The target was the dinitrogenase iron-molybdenum cofactor biosynthesis domain-containing protein from Desulfosporosinus.

Target sequence: MAKKIAIPTNGEVLDAHFGRAAAFTVFEIEGQTARLVEVLSTVGLQHQHEGLANMFKNKGVEVLVCGGIGGGMINGLNAVGLQVVSGASGRVADVAQAYAEGKVVSTGSVCQHDHGHDHGHDHGHSCH

Starting binder sequence: SYLVNRYEREFIRIYRRYGPRNPRARYYYRELRRLAEEMRGDPRARFEWEDLLDFLGVFRVPLQ

Here is the predicted structure of the unmutated complex.
Amino acid sequence: MAKKIAIPTNGEVLDAHFGRAAAFTVFEIEGQTARLVEVLSTVGLQHQHEGLANMFKNKGVEVLVCGGIGGGMINGLNAVGLQVVSGASGRVADVAQAYAEGKVVSTGSVCQHDHGHDHGHDHGHSCH
Amino acid sequence: SYLVNRYEREFIRIYRRYGPRNPRARYYYRELRRLAEEMRGDPRARFEWEDLLDFLGVFRVPLQ
Repeated sequence: MAKKIAIPTNGEVLDAHFGRAAAFTVFEIEGQTARLVEVLSTVGLQHQHEGLANMFKNKGVEVLVCGGIGGGMINGLNAVGLQVVSGASGRVADVAQAYAEGKVVSTGSVCQHDHGHDHGHDHGHSCH
Repeated sequence: SYLVNRYEREFIRIYRRYGPRNPRARYYYRELRRLAEEMRGDPRARFEWEDLLDFLGVFRVPLQ
């Protein structure tokens, strides 16, 4: 079962401004290997009347791997079925490979019912 | 801003259930674009403006 991930891209490097990135690089994850399958230009989205979230769904992208992202945006993406892995940086090929090897740890969606931060800030100190 | 946050939540609710071509989704998207234009160039709203631009890019809808 192959999983597809997308990484906001500026040249060959992860673009920290994912929402306005000019391109996204799609990798297919199989086992512990990431294979580049497509580079998606955001310019074409205007022509197809598609936003980024809808394009990812149509391309079968399940995970966005990005740098920084706000909690409200994570919640929006989760609501439309996209998982978010944040805190990544560097070359997109290296990021994708690190993800495939389990070396990129998501804090996005998991941290909203978090665990060690039930100091009275979120519902549910018990992150299970 | 309360209005931006409210419109973002309502937009996502409609977008998720009915898709980006639903008239209510288009309405909220258009309003969010208008709010982004009102924030443009206001140094007090710079970070909120940048966040809203990211939101609009991710959830862009056809307006025609």

All structures and binding effects described here were predicted by computation, and none is an experimental observation.

The substitution R60P was predicted to diminish binding relative to the starting design, which served as the initial reference. In the loop after binder helix 3, R60 had rested against target E50 and formed a backbone hydrogen bond with target G51. The mutant could not be placed reliably. Proline lacks an amide hydrogen and restricts the backbone, so it may have suited this loop poorly.

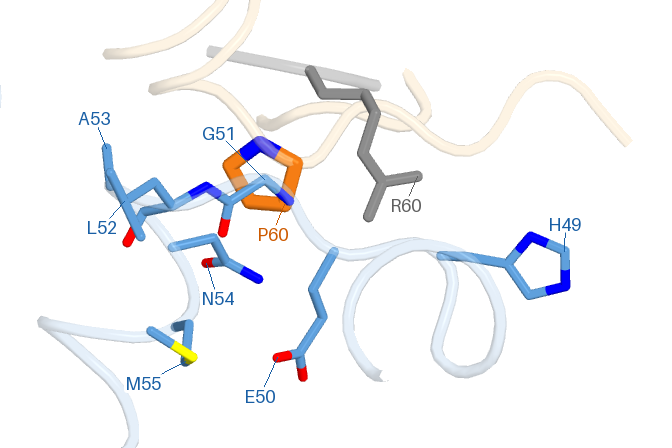
R60P overlaid on the reference pose near target H49, E50 and G51, with the old side chain gray, the new one orange and target residues blue. These views use one predicted model apiece and draw its polar contacts as dashes; some don't hold up in repeat predictions, and the text doesn't count them.

A mutant carrying F55L and R60N was predicted to bind worse. Binder F55, in helix 3, had lain against target M73, and leucine offered a smaller surface, while asparagine lacked the reach of arginine. With no dependable pose, neither substitution could be singled out.

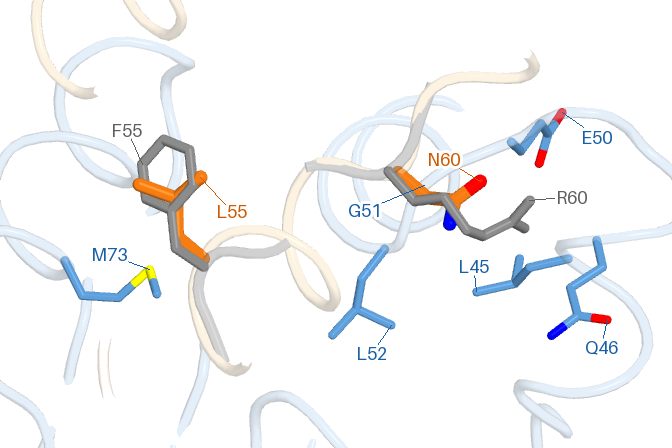
F55L and R60N overlaid on the reference pose, with target E50, G51 and M73.

Together, R16G and V58N were predicted to be severely damaging. R16 in binder helix 1 had touched target A79. V58 in helix 3 had met target F18 and M73, while its backbone hydrogen-bonded to L52 and A53. The mutant's position was unresolved, but a polar amide among greasy side chains and a helix-weakening glycine were both plausible liabilities.

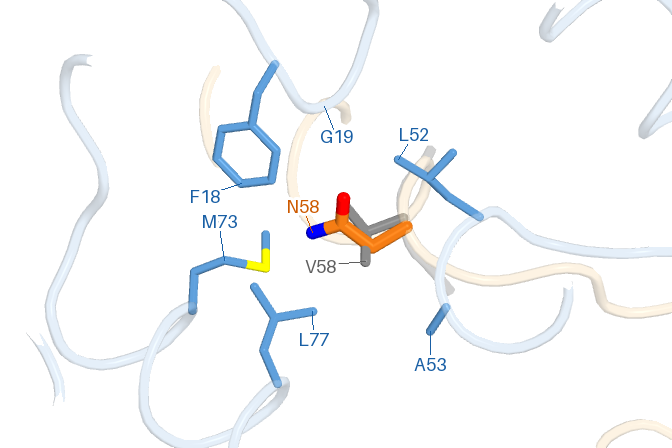
V58N overlaid on the reference pose among target F18, L52, A53 and M73.

D54G was predicted to destabilize the complex. The aspartate, in binder helix 3, had contacted target G19 and formed a salt bridge with R20. Glycine left no side chain for either role and may have loosened the helix, although no trustworthy pose was available to confirm this.

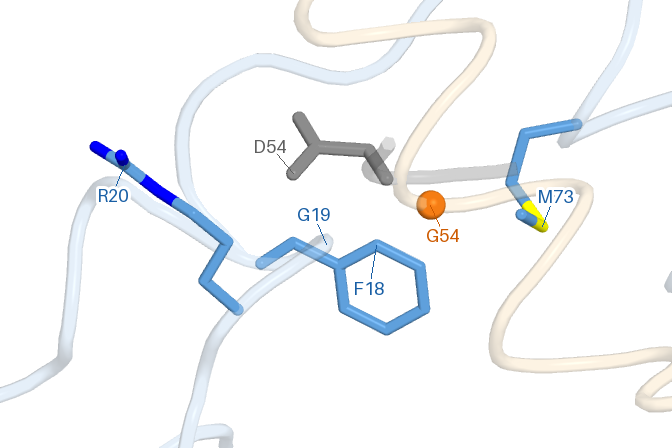
D54G beside target F18, G19, R20 and M73.

Combining V58G, R60P and P62D was predicted to diminish binding. The mutant, whose placement was uncertain, lost the valine that had met target F18 and M73 and repeated the proline substitution already tested alone. Binder loop residue P62 had only grazed target H49, and its contribution could not be separated.

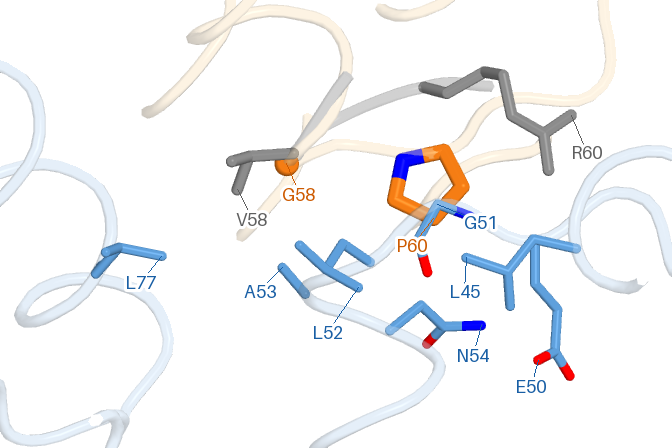
V58G and R60P overlaid on the reference pose near target E50, G51, L52 and A53.

The mutant with I12L, V58M and F59M was predicted to bind worse. I12 in binder helix 1 had rested on target G76, and F59 in helix 3 had occupied a site formed by target A53, M73, G76, L77 and V80. All the replacements were hydrophobic, so shape may have mattered, but no clear pose emerged and the responsible substitution was not identified.

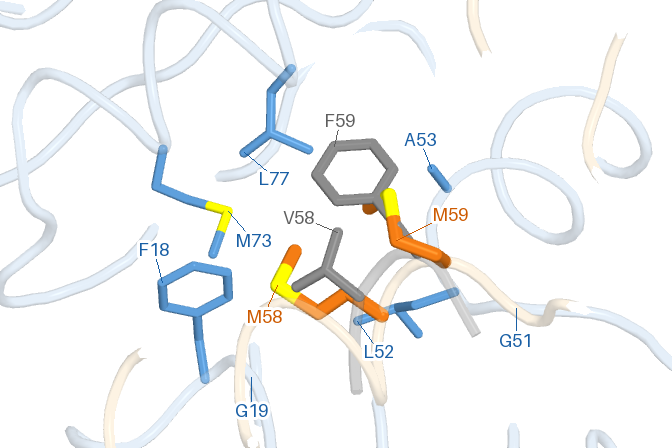
V58M and F59M overlaid on the reference pose among target F18, A53, M73 and L77.

On its own, V58A was predicted to be damaging. No reliable arrangement was obtained, but because alanine is well suited to helices, the likelier cause was the loss of nonpolar bulk against target F18 and M73.

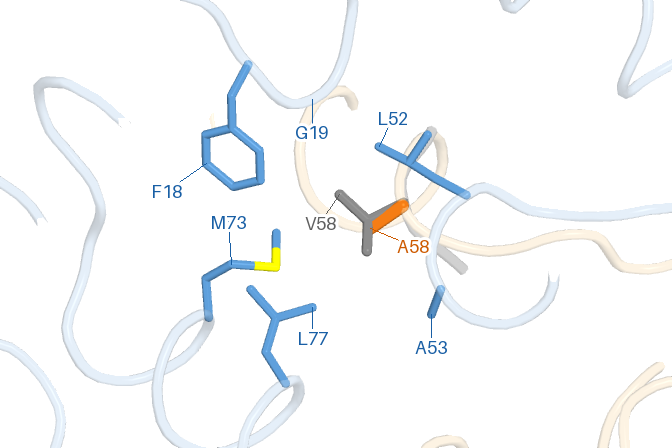
V58A overlaid on the reference pose beside target F18, M73 and L77.

F59Y was predicted to destabilize the complex markedly. The only addition was a hydroxyl, yet the mutant had no well-defined pose. The nonpolar site around target A53, L77 and V80 probably offered that group neither room nor a hydrogen-bonding partner.

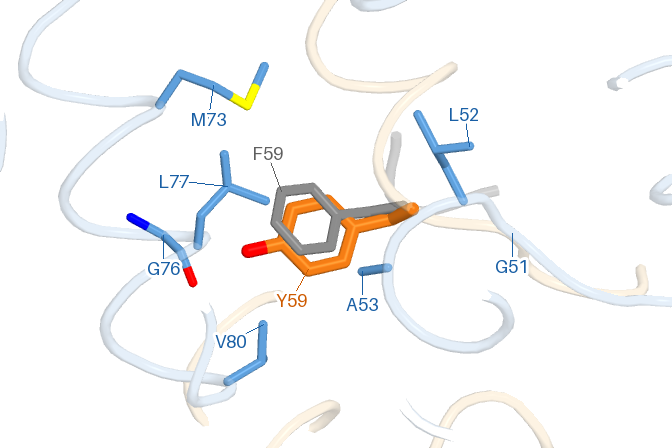
F59Y overlaid on the reference pose among target A53, M73, G76, L77 and V80.

The pair E8Q and E50Q was predicted to boost binding, and this mutant became the reference. Neither glutamate, in binder helices 1 and 3 respectively, had made a persistent contact. Afterwards Q8 still made none, and Q50 only brushed target R20. The binder had shed negative charge, but the contacts did not explain the gain.

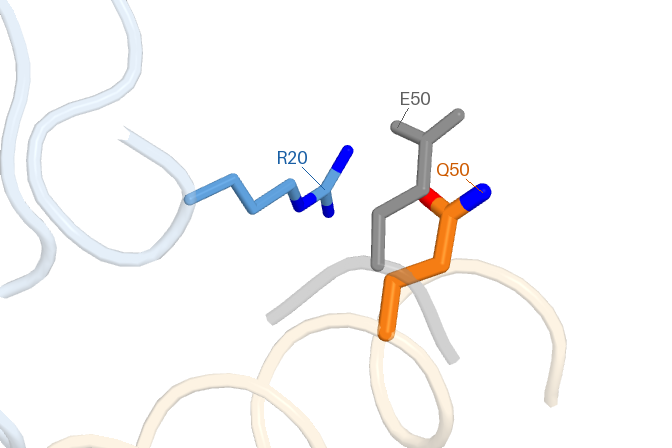
Binder substitution E50Q beside target R20.

F55Y was predicted to be advantageous and was carried forward. The tyrosine kept the contact with target M73 and also reached G72. In binder helix 1, I12 gained a contact with target A79, and R16 hydrogen-bonded to that residue's backbone. Position 55 apparently had room for a hydroxyl, unlike position 59, and the change may have helped both helices settle.

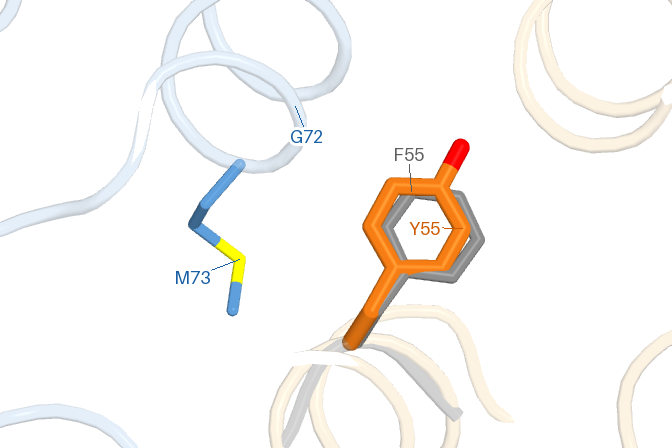
F55Y with target G72 and M73, the previous binder overlaid on the new pose.

Introducing Q50E, G57M and V58M was predicted to stabilize the complex, giving a new reference. The restored binder E50 formed a salt bridge with target R20. Where G57 had only skimmed target G51 and L52, M57 leaned on L52 and made a backbone hydrogen bond with it. M58 kept the valine's contacts with target F18, L52 and M73 and its backbone bonds, and extended its side-chain contacts to A53, F56 and L77. Binder R60 lost its contact with target E50.

Fuller hydrophobic packing was a plausible explanation, although no substitution was isolated. The earlier setback involving V58M might therefore have come from the accompanying I12L or F59M, or from the different background.

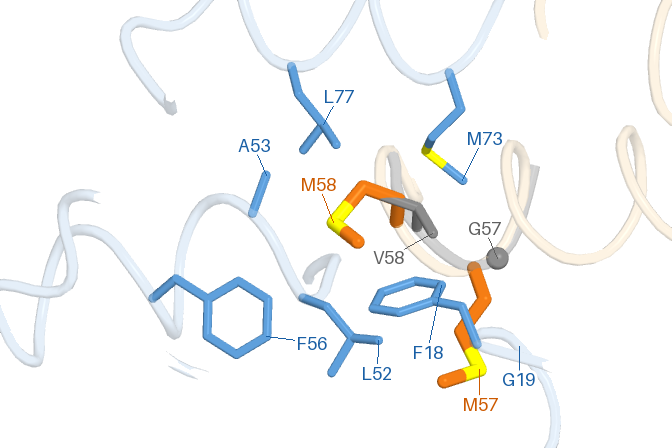
G57M and V58M with target F18, L52, A53, F56, M73 and L77.

In this background, R60P was predicted to diminish binding sharply. Arginine had lain against target H49, whereas proline met G51. Binder E50 lost its salt bridge with target R20, and M57 lost both its packing and its backbone bond with target L52. The constrained loop seemed to disturb the preceding helix.

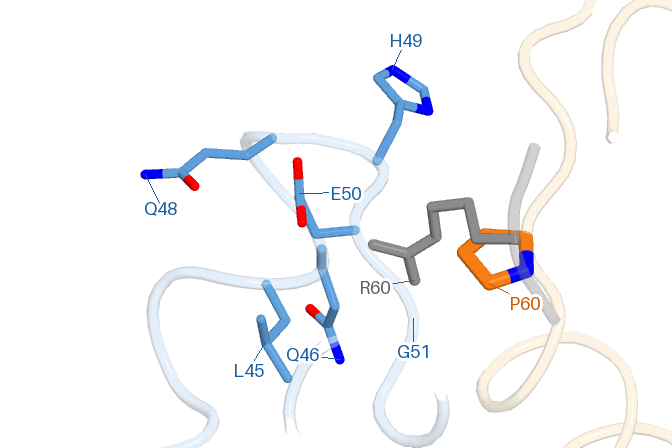
R60P near target Q48, H49, E50 and G51.

F47L with E48D was predicted to be highly damaging. Neither position in binder helix 3 had held a lasting contact, and the mutant could not be positioned with confidence, so the contacts gave no explanation. Aspartate's low helix propensity may have contributed.

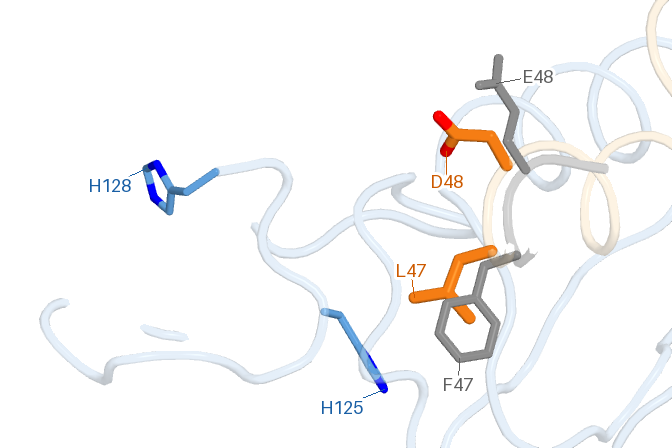
F47L and E48D, with target H125 and H128.

A mutant bearing M57D and R60P was predicted to bind much worse. D57 barely reached target G51 and L52, in place of methionine's packing and backbone bond with L52, and P60 again met target G51 instead of H49. Binder M58 lost its backbone bonds to target L52 and A53, and binder Y15 left target V80. A carboxylate was probably a poor partner for leucine, but R60P alone had already carried a large predicted penalty.

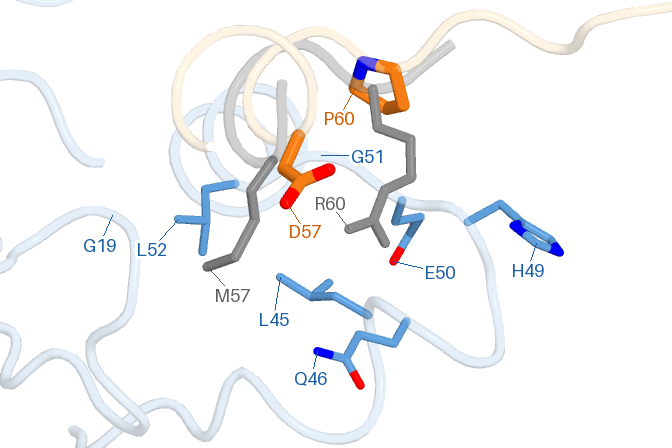
M57D and R60P near target L45, H49, G51 and L52.

D54M was predicted to boost binding and was adopted into the reference. By this stage the aspartate touched only target G19, and the salt bridge to R20 came from binder E50. Methionine kept G19 and added target F18, F24 and M73. Binder F47 also came to rest against target H17 and R20, although binder R46 now lay near the like charge of R20. Read alongside D54G, this suggested that position 54 needed a side chain and benefited from a long nonpolar one.

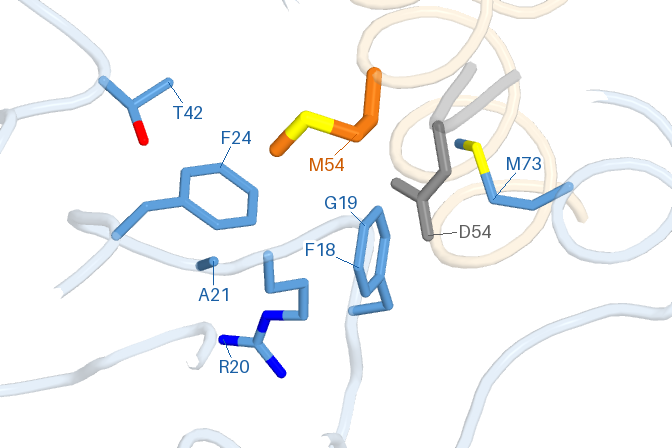
D54M among target F18, G19, R20, F24 and M73.

Together, E50N, F59S and R60N were predicted to destabilize the complex greatly. Binder N50 touched target G19 and R20 but could not form the salt bridge. S59 retained only a faint contact with target V80 out of the whole phenylalanine site. N60 met target A53, whereas arginine had lain along Q48 and H49 and hydrogen-bonded to the backbone of Q46 and Q48. The binder shifted, with helix 1 gaining contacts to target N75, while binder Y15 and D51 lost their hydrogen bonds to target N54 and H17, respectively. Emptying the phenylalanine site was a likely contributor, though it was not tested alone.

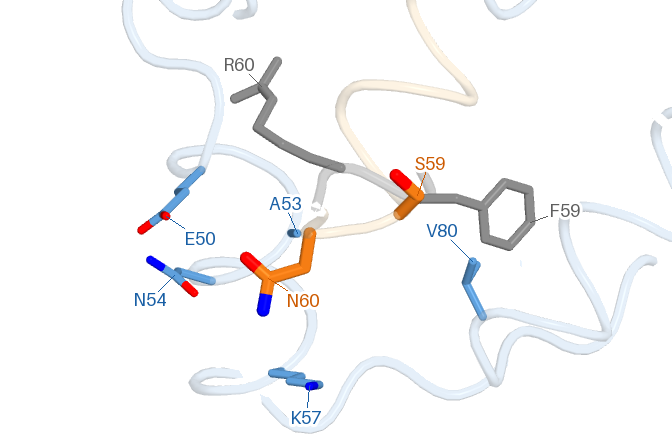
F59S and R60N with target E50, A53, N54 and V80, the previous binder overlaid on the new pose.

The combination of I12V, R46H and Y55N was predicted to diminish binding substantially, and no credible pose was found. Valine shortened the side chain that had covered target G76 and A79, and asparagine removed the ring that had lain over G72 and M73. Any relief of the repulsion between binder R46 and target R20 was presumably outweighed.

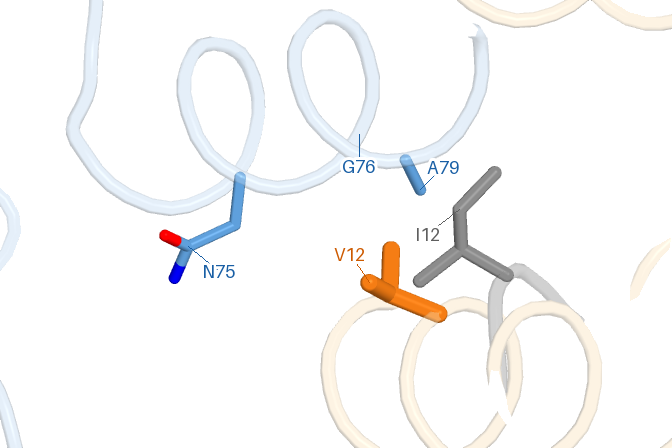
I12V beside target N75, G76 and A79.

The best design was thus the reference established by D54M. It differed from the start by E8Q, D54M, F55Y, G57M and V58M, had a confidently modelled interface, and was predicted to bind far better.

Final binder sequence: SYLVNRYQREFIRIYRRYGPRNPRARYYYRELRRLAEEMRGDPRARFEWEDLLMYLMMFRVPLQ

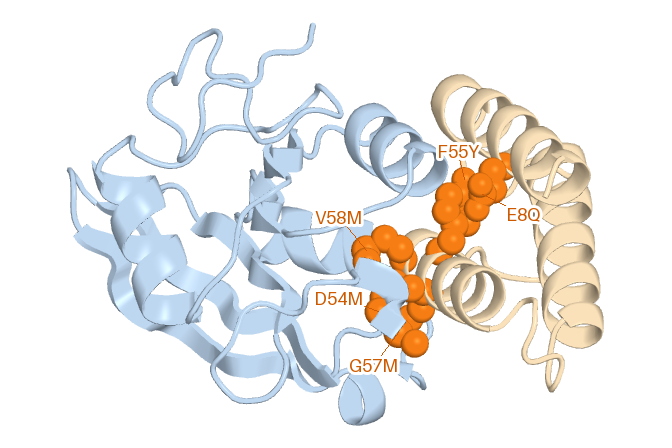
The final complex, with the target pale blue, the binder pale orange and side chains differing from the start as orange spheres.

Overall, the predictions favored a broad hydrophobic face on binder helix 3. Methionines at 54 and 58 covered the target surface around F18 and M73, and M57 reached target T42, L45, Q46 and L52, with backbone hydrogen bonds from 57 to L52 and from 58 to L52 and A53. Tyrosine was preferred at 55, over target G72 and M73, whereas 59 called for phenylalanine in the nonpolar site beside L77 and V80. The favored design surrounded this core with binder I12, Y15 and R16 along target G76, A79 and V80, with binder F47, E50 and D51 engaging target H17 and R20, and with binder R60 against the target stretch from Q46 to H49, although most of these supporting residues were not tested singly.

The clearest features to avoid, according to the predictions, were glycine at 54, alanine at 58, a hydroxyl on the ring at 59 and proline at 60. Small polar residues at 55 and 57 to 60 also appeared unfavorable, but that evidence came only from combined substitutions.